Design review of a nanobody against dipteran 5-formyltetrahydrofolate cyclo-ligase

A valine stands out among the charged side chains of a helix near the N terminus of 5-formyltetrahydrofolate cyclo-ligase from Diptera. That helix and an acidic stretch near the C terminus form the site for this nanobody. All structures and outcomes here are computed predictions, and none has been checked at the bench.

Target sequence: MSQNPVKKVLRDKIKSIINGMTKEERDSQSSRIAQKIFNLPKYKIAQRVSVYFSTDKEVDTMPIIKDLFKNGKQVFVPTYKKNVMEMVQLYNLDDYNALPVTKWNIKQPNIDDNRMNCMECGLDLIILPGVAFTRNGNRLGHGMGYYDKFLTRYFEKHPKVHQSPDVTEPGTMLIGISFKQQIVDIDELPMEAHDYKLDLVVTSD

Starting nanobody: QVQLQESGGGLVQPGGSLRLSCAASGSTSRLKVRGWYRQPPGKQREWVATIFGDGFIVYADSVKGRFAISRDNAKNTVYLQMNDLKPEDTAVYYCNAVHGGAESWGQGTQVTVSS

A model of the two together, with the target as the first chain:
Amino acid sequence: MSQNPVKKVLRDKIKSIINGMTKEERDSQSSRIAQKIFNLPKYKIAQRVSVYFSTDKEVDTMPIIKDLFKNGKQVFVPTYKKNVMEMVQLYNLDDYNALPVTKWNIKQPNIDDNRMNCMECGLDLIILPGVAFTRNGNRLGHGMGYYDKFLTRYFEKHPKVHQSPDVTEPGTMLIGISFKQQIVDIDELPMEAHDYKLDLVVTSD
Amino acid sequence: QVQLQESGGGLVQPGGSLRLSCAASGSTSRLKVRGWYRQPPGKQREWVATIFGDGFIVYADSVKGRFAISRDNAKNTVYLQMNDLKPEDTAVYYCNAVHGGAESWGQGTQVTVSS
């Protein structure tokens, strides 16, 4: 795993800031972000969408997951085995409620459930977590590289196509969702060759 | 464009002190994150210290308590005060700045700690 010290220090700084937010502020921003996501042209037409399960210190993703199910869309979620992340289908809210919980109190599907893997079918939209984001789409993850490694494998099989937030295009759009406090200046976050740039970063603003 | 120039390196005995400077010129209004790195002989470049635009400072464990990073915004210069120097501190020292999703680097200054 790459351990760029500027990135490590920035992660620690941002996590400290997030820990100081009230639950009320996190919930308020999460609600506004979900509404913005619902209004995106790509989101409205997307049929296969991956979404992560949020912690209490992240933008709440459950409203997005519920909306996708309400609209009959296929939802894909992370599952982990050792150092490999996969995106596998979540079928409905009953399926979600039955998922096992890790020791970190996060649900994930069993790797052996024979669920549809997104590598087989491709995705229209990937909603990504992060520790920090720039408004132009740079993303700082938690340091394990799961999403960047997954995206490398994914785009080898499902070639990347240019995406614009204002116009729907074929291919997969990458969206980060971010509290205002997770936005950093482009001059604070160095990017490396293996770091993916997102197509859009959505905040409550 | 940003140019970074280190100075203040040299030969010093163990236990001695040096103060490195890193002057920035060019388009310096965007230089918020400044740092020091070093490359020991035959080894990979390693991080030493970082100072953020809001004054937040972090040090590598190997230099805590001995090195101090500071900045003078009027001169667009960052400093590394190195005290209680050890032979293990022998390296080429580089400063850097983060801007526009990239890092800029100076040419480096040699620090040699030897009797």

Numbering runs sequentially along each chain, not by an antibody scheme, and every mutation is in the binder. At the start, binder Trp47, Phe52 and Val58 gather around that valine, target Val9, while binder Asp54 pairs with target Lys13. In CDR1, Arg30 and Lys32 form salt bridges with target Asp187 and Asp185, and CDR3 lies along the same acidic stretch.

According to the structural model, Val98 to Leu leaves binding essentially unaffected. Either side chain at this CDR3 position rests against target Asp187, Glu188 and Pro190, so the extra carbon finds no new partner, and binder Glu103 loses touch with Pro190. The starting sequence remains the working design.

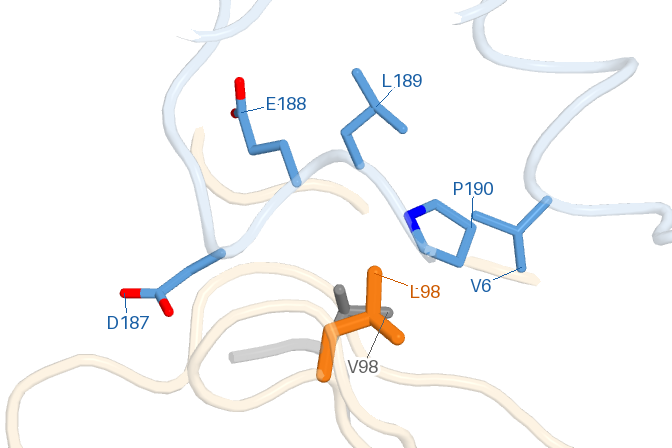
Val98 to Leu, with the old side chain gray, the new one orange and target residues, including Asp187, Glu188 and Pro190, blue. Here and below, any dashes link polar atoms that lie close in one sampled model; the description keeps to bonds found in a majority of the models.

With Gly101 to Asp, the predicted association seems to deteriorate. This CDR3 glycine makes backbone hydrogen bonds with target Ile186 and Met191, whereas the mutant cannot be placed reliably. Such a close approach probably leaves little room for a side chain.

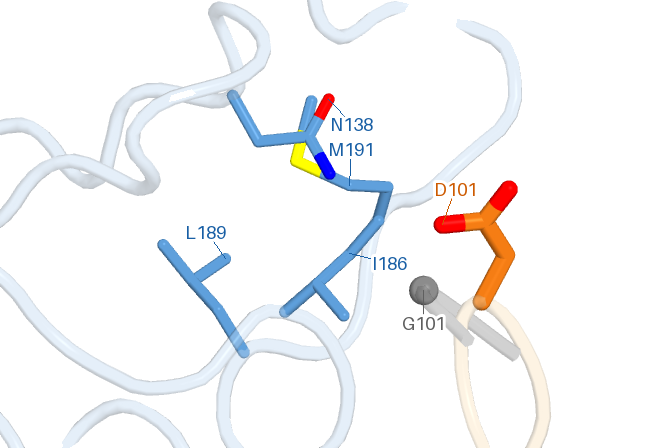
Gly101 to Asp, with target Ile186, Leu189 and Met191.

Gly100 to Asp is predicted to be binding-neutral. The hydrogen bond from this CDR3 position to target Asp187 survives, presumably because it uses the binder's backbone. The carboxylate adds no contact and is not kept.

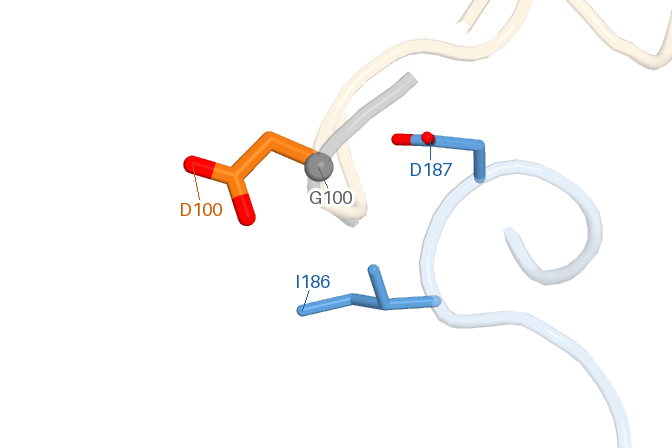
Gly100 to Asp, beside target Ile186 and Asp187.

For Val98 to Ala, the computed call on binding is unfavorable. Valine lies against target Asp187, Glu188 and Pro190, and with alanine no dependable complex emerges. Since leucine is tolerated, a lone methyl group is likely too small for this space.

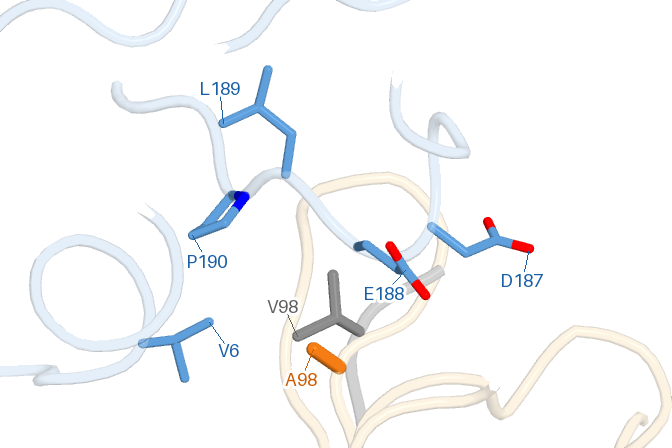
Val98 to Ala, with target Asp187, Glu188 and Pro190.

In the model, His99 to Glu together with Gly100 to Phe decreases binding. Beforehand, the CDR3 histidine only grazes target Asp187 and the glycine hydrogen-bonds to it; afterward, the binder's placement is uncertain. Repulsion between acids or the bulk of the ring could be responsible, and this design cannot separate them.

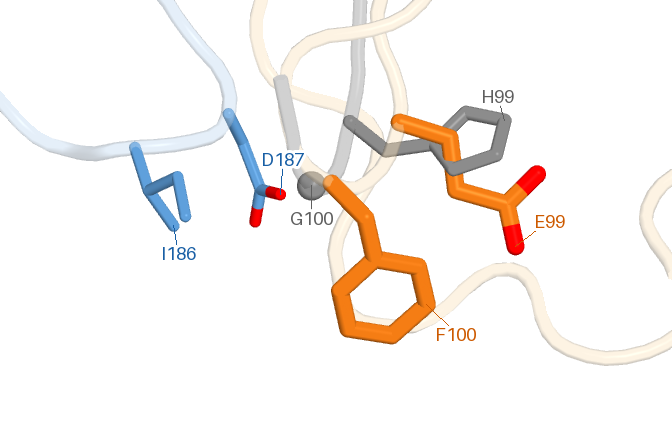
His99 to Glu and Gly100 to Phe, near target Ile186 and Asp187.

With Glu103 to Leu, the modelled association seems to improve. The CDR3 glutamate leans on target Pro190, whereas leucine settles against Pro5 and Val6 at the start of the target helix. Binder Trp105 takes over from Trp47 at Pro5, Lys32 gains contact with target Glu188, and Gly100 loses its hydrogen bond. Covering a nonpolar patch while removing a charge near the acidic stretch plausibly explains the gain. This becomes the working design.

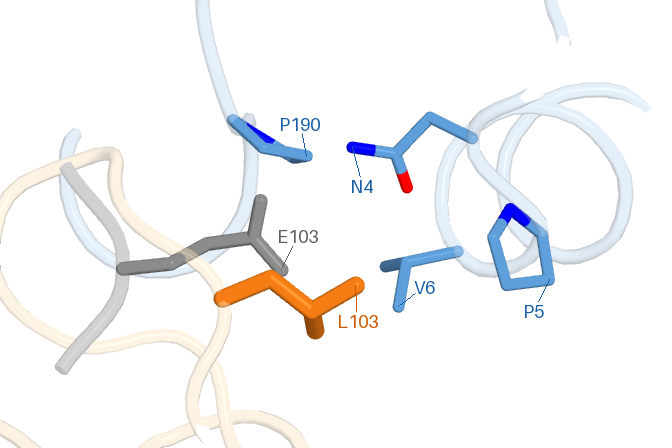
Glu103 to Leu, with target Asn4, Pro5, Val6 and Pro190.

Phe52 to Val combined with Gly101 to Met is a large predicted loss for binding. In the working design, the CDR2 ring spans target Val9, Leu10 and Lys13, and the glycine now only brushes target Ile186 and Leu189 through Met191. The mutant has no trustworthy placement. Lost helix coverage, crowding at binder position 101, or both may be the cause.

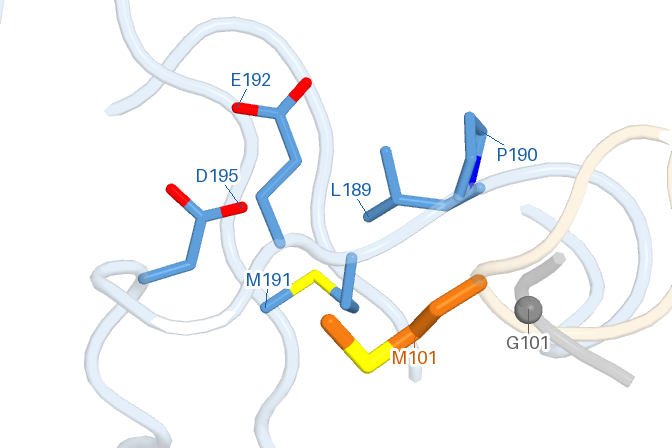
Gly101 to Met, with the variant laid onto the earlier design's pose, near target Leu189, Pro190 and Met191.

For Phe52 to Leu, the computed verdict on binding is unfavorable. Leucine keeps target Val9 but gives up Leu10 and Lys13, and the binder shifts. Its Trp47 and Thr50 leave Val9 and its Arg30 stops resting on target Asp187, while contacts form with target Pro5, Val6 and Asp185. Hydrophobicity alone apparently cannot replace the reach of the ring.

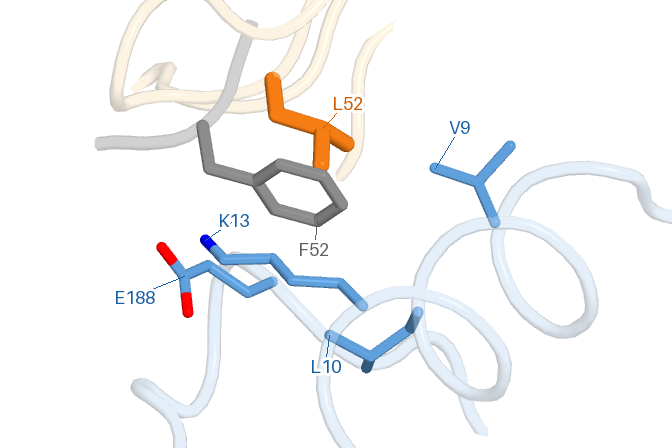
Phe52 to Leu, with target Val9, Leu10 and Lys13.

According to the model, Phe52 to Tyr sharply decreases binding. Phenylalanine's fit against target Val9, Leu10 and Lys13 gives way to an uncertain arrangement. The only addition is a hydroxyl, which may clash or be buried without a partner in a snug, largely nonpolar space.

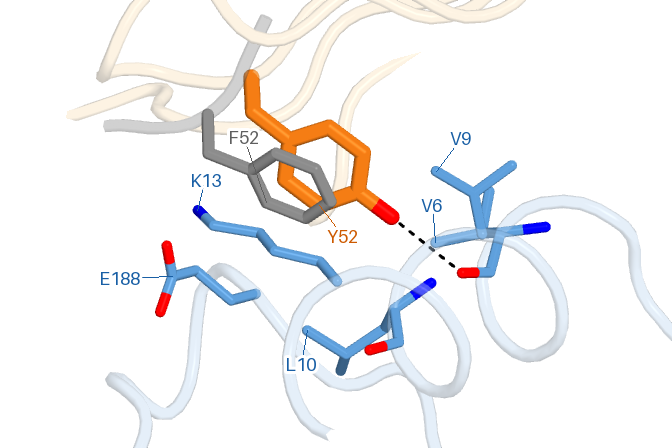
Phe52 to Tyr, with target Val9, Leu10, Lys13 and Glu188.

With Val98 to Leu and Gly100 to Arg, the predicted association seems to improve. Binder position 98 keeps target Glu188 and trades Val6 for Pro190, while the arginine finds no steady partner. Binder Val33 picks up Val6, Lys32 moves its packing from target Glu188 to Asp185, and Trp105 leaves target Pro5. These contacts do not clearly explain the gain. Positive charge may suit the acidic stretch, but leucine, neutral earlier, is not tested alone alongside Leu103, so neither mutation can take the credit. Both enter the working design.

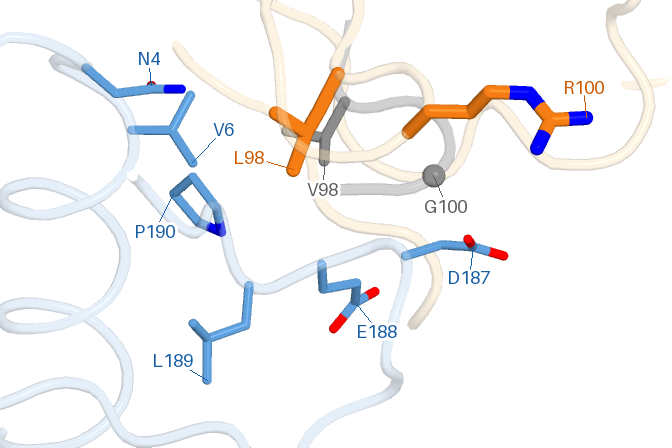
Val98 to Leu and Gly100 to Arg, with target Val6, Asp187, Glu188 and Pro190.

Asp54 to Leu with Leu98 to Ile is a heavy loss for computed binding, and no reliable complex results. The first mutation removes the CDR2 charge that pairs with target Lys13. The second moves a branch closer to the backbone in the side chain facing target Glu188 and Pro190. Either could do the damage.

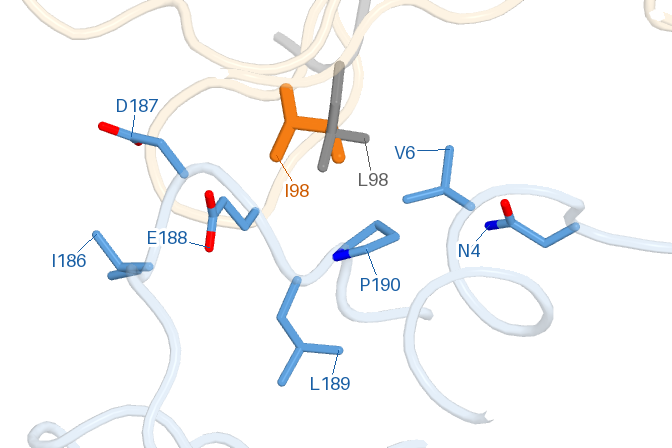
Leu98 to Ile, with target Val6, Glu188 and Pro190.

For Leu98 to Pro, the predicted effect on binding is unfavorable. Proline retains target Glu188 and Pro190 and adds Asp187, which also gains a backbone hydrogen bond from binder Arg100. However, binder Gly53 loses its hydrogen bond to Glu188, and binder Lys32 and Val33 lose their packing against target Asp185 and Val6. Proline's constrained backbone may disturb how the neighboring loops sit.

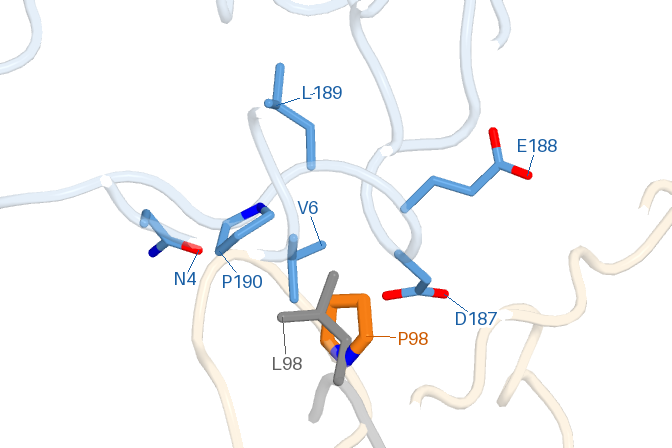
Leu98 to Pro, with target Asp187, Glu188 and Pro190.

The structural model indicates that Asp54 to Gln greatly decreases binding. The aspartate forms a salt bridge with target Lys13, and with glutamine the binder finds no convincing position. Glutamine is polar but neutral and longer, so charge and reach probably both matter, consistent with the design carrying leucine here.

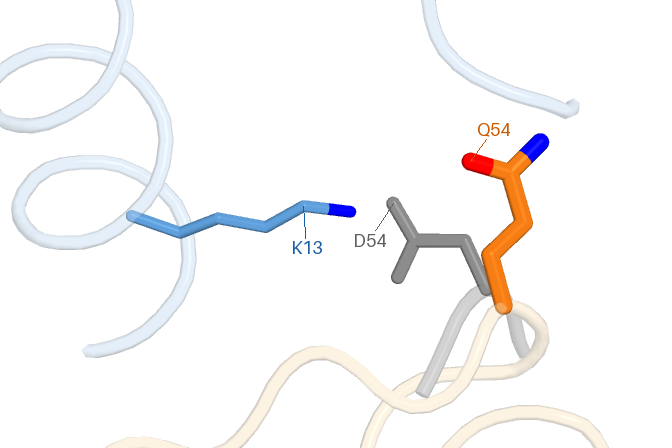
Asp54 to Gln, with target Lys13.

With Gly53 to Arg, the modelled association seems to deteriorate severely. This CDR2 glycine hydrogen-bonds through its backbone to target Glu188, and the mutant's placement is unresolved. Although arginine looks complementary to the nearby acids, there is likely no space for it.

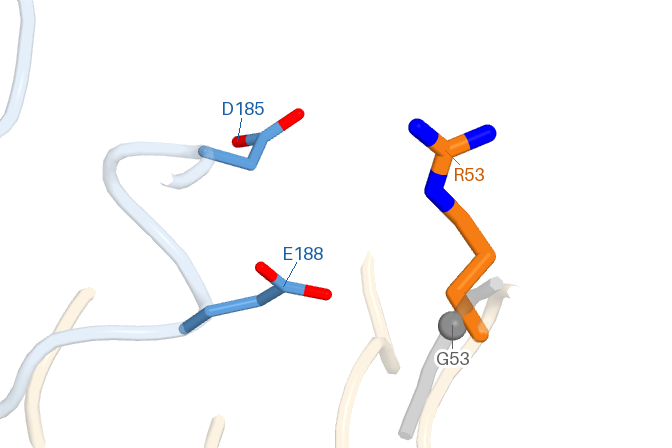
Gly53 to Arg, with target Asp185 and Glu188.

Val58 to Leu is a large predicted gain for binding. Valine at this CDR2 position reaches only target Val9, whereas leucine also lies against Asp12 and Lys13, a turn further along the helix. Binder Val33 loses target Val6. The longer side chain probably helps by covering the carbon portions of those charged residues, and it is kept.

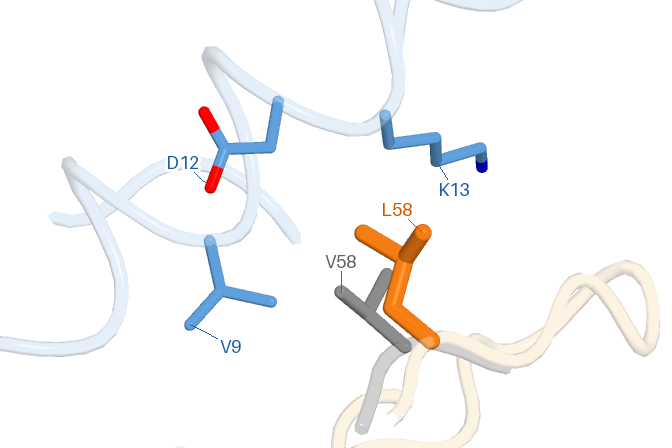
Val58 to Leu, with target Val9, Asp12 and Lys13.

This last design is the best overall, with a confidently modelled interface and predicted binding far better than at the start. It carries Val58 to Leu, Val98 to Leu, Gly100 to Arg and Glu103 to Leu.

Final nanobody: QVQLQESGGGLVQPGGSLRLSCAASGSTSRLKVRGWYRQPPGKQREWVATIFGDGFILYADSVKGRFAISRDNAKNTVYLQMNDLKPEDTAVYYCNALHRGALSWGQGTQVTVSS

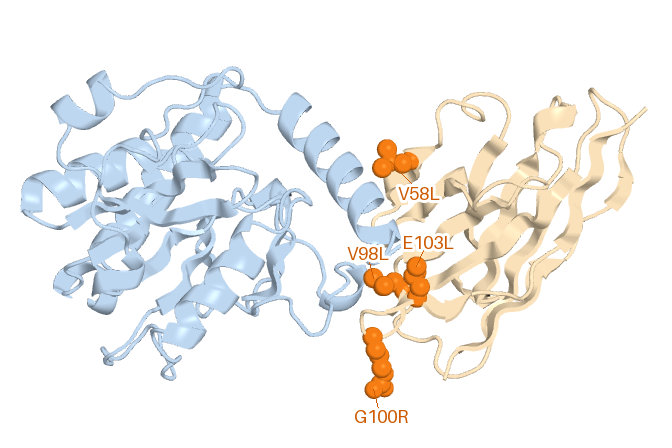
The whole final complex, with the target pale blue, the binder pale orange and side chains that differ from the start as orange spheres.

The predictions favor a binder that covers the target helix with closely fitted nonpolar side chains. That means leucine at 103 against target Asn4, Pro5 and Val6, phenylalanine at 52 across Val9, Leu10 and Lys13, and leucine at 58 over Val9, Asp12 and Lys13. Binder Asp54 should stay paired with that lysine. Along the acidic stretch, they favor leucine or valine at binder position 98 and glycine at 53 and 101. Binder Arg30 and Lys32 supply salt bridges there, though neither is varied, and position 100 accepts either charge in the backgrounds tried.

The predictions argue against shrinking or hydroxylating binder Phe52, neutralizing Asp54, placing alanine or proline at 98, and adding bulk at 53 or 101, even when the new charge appears to match the target.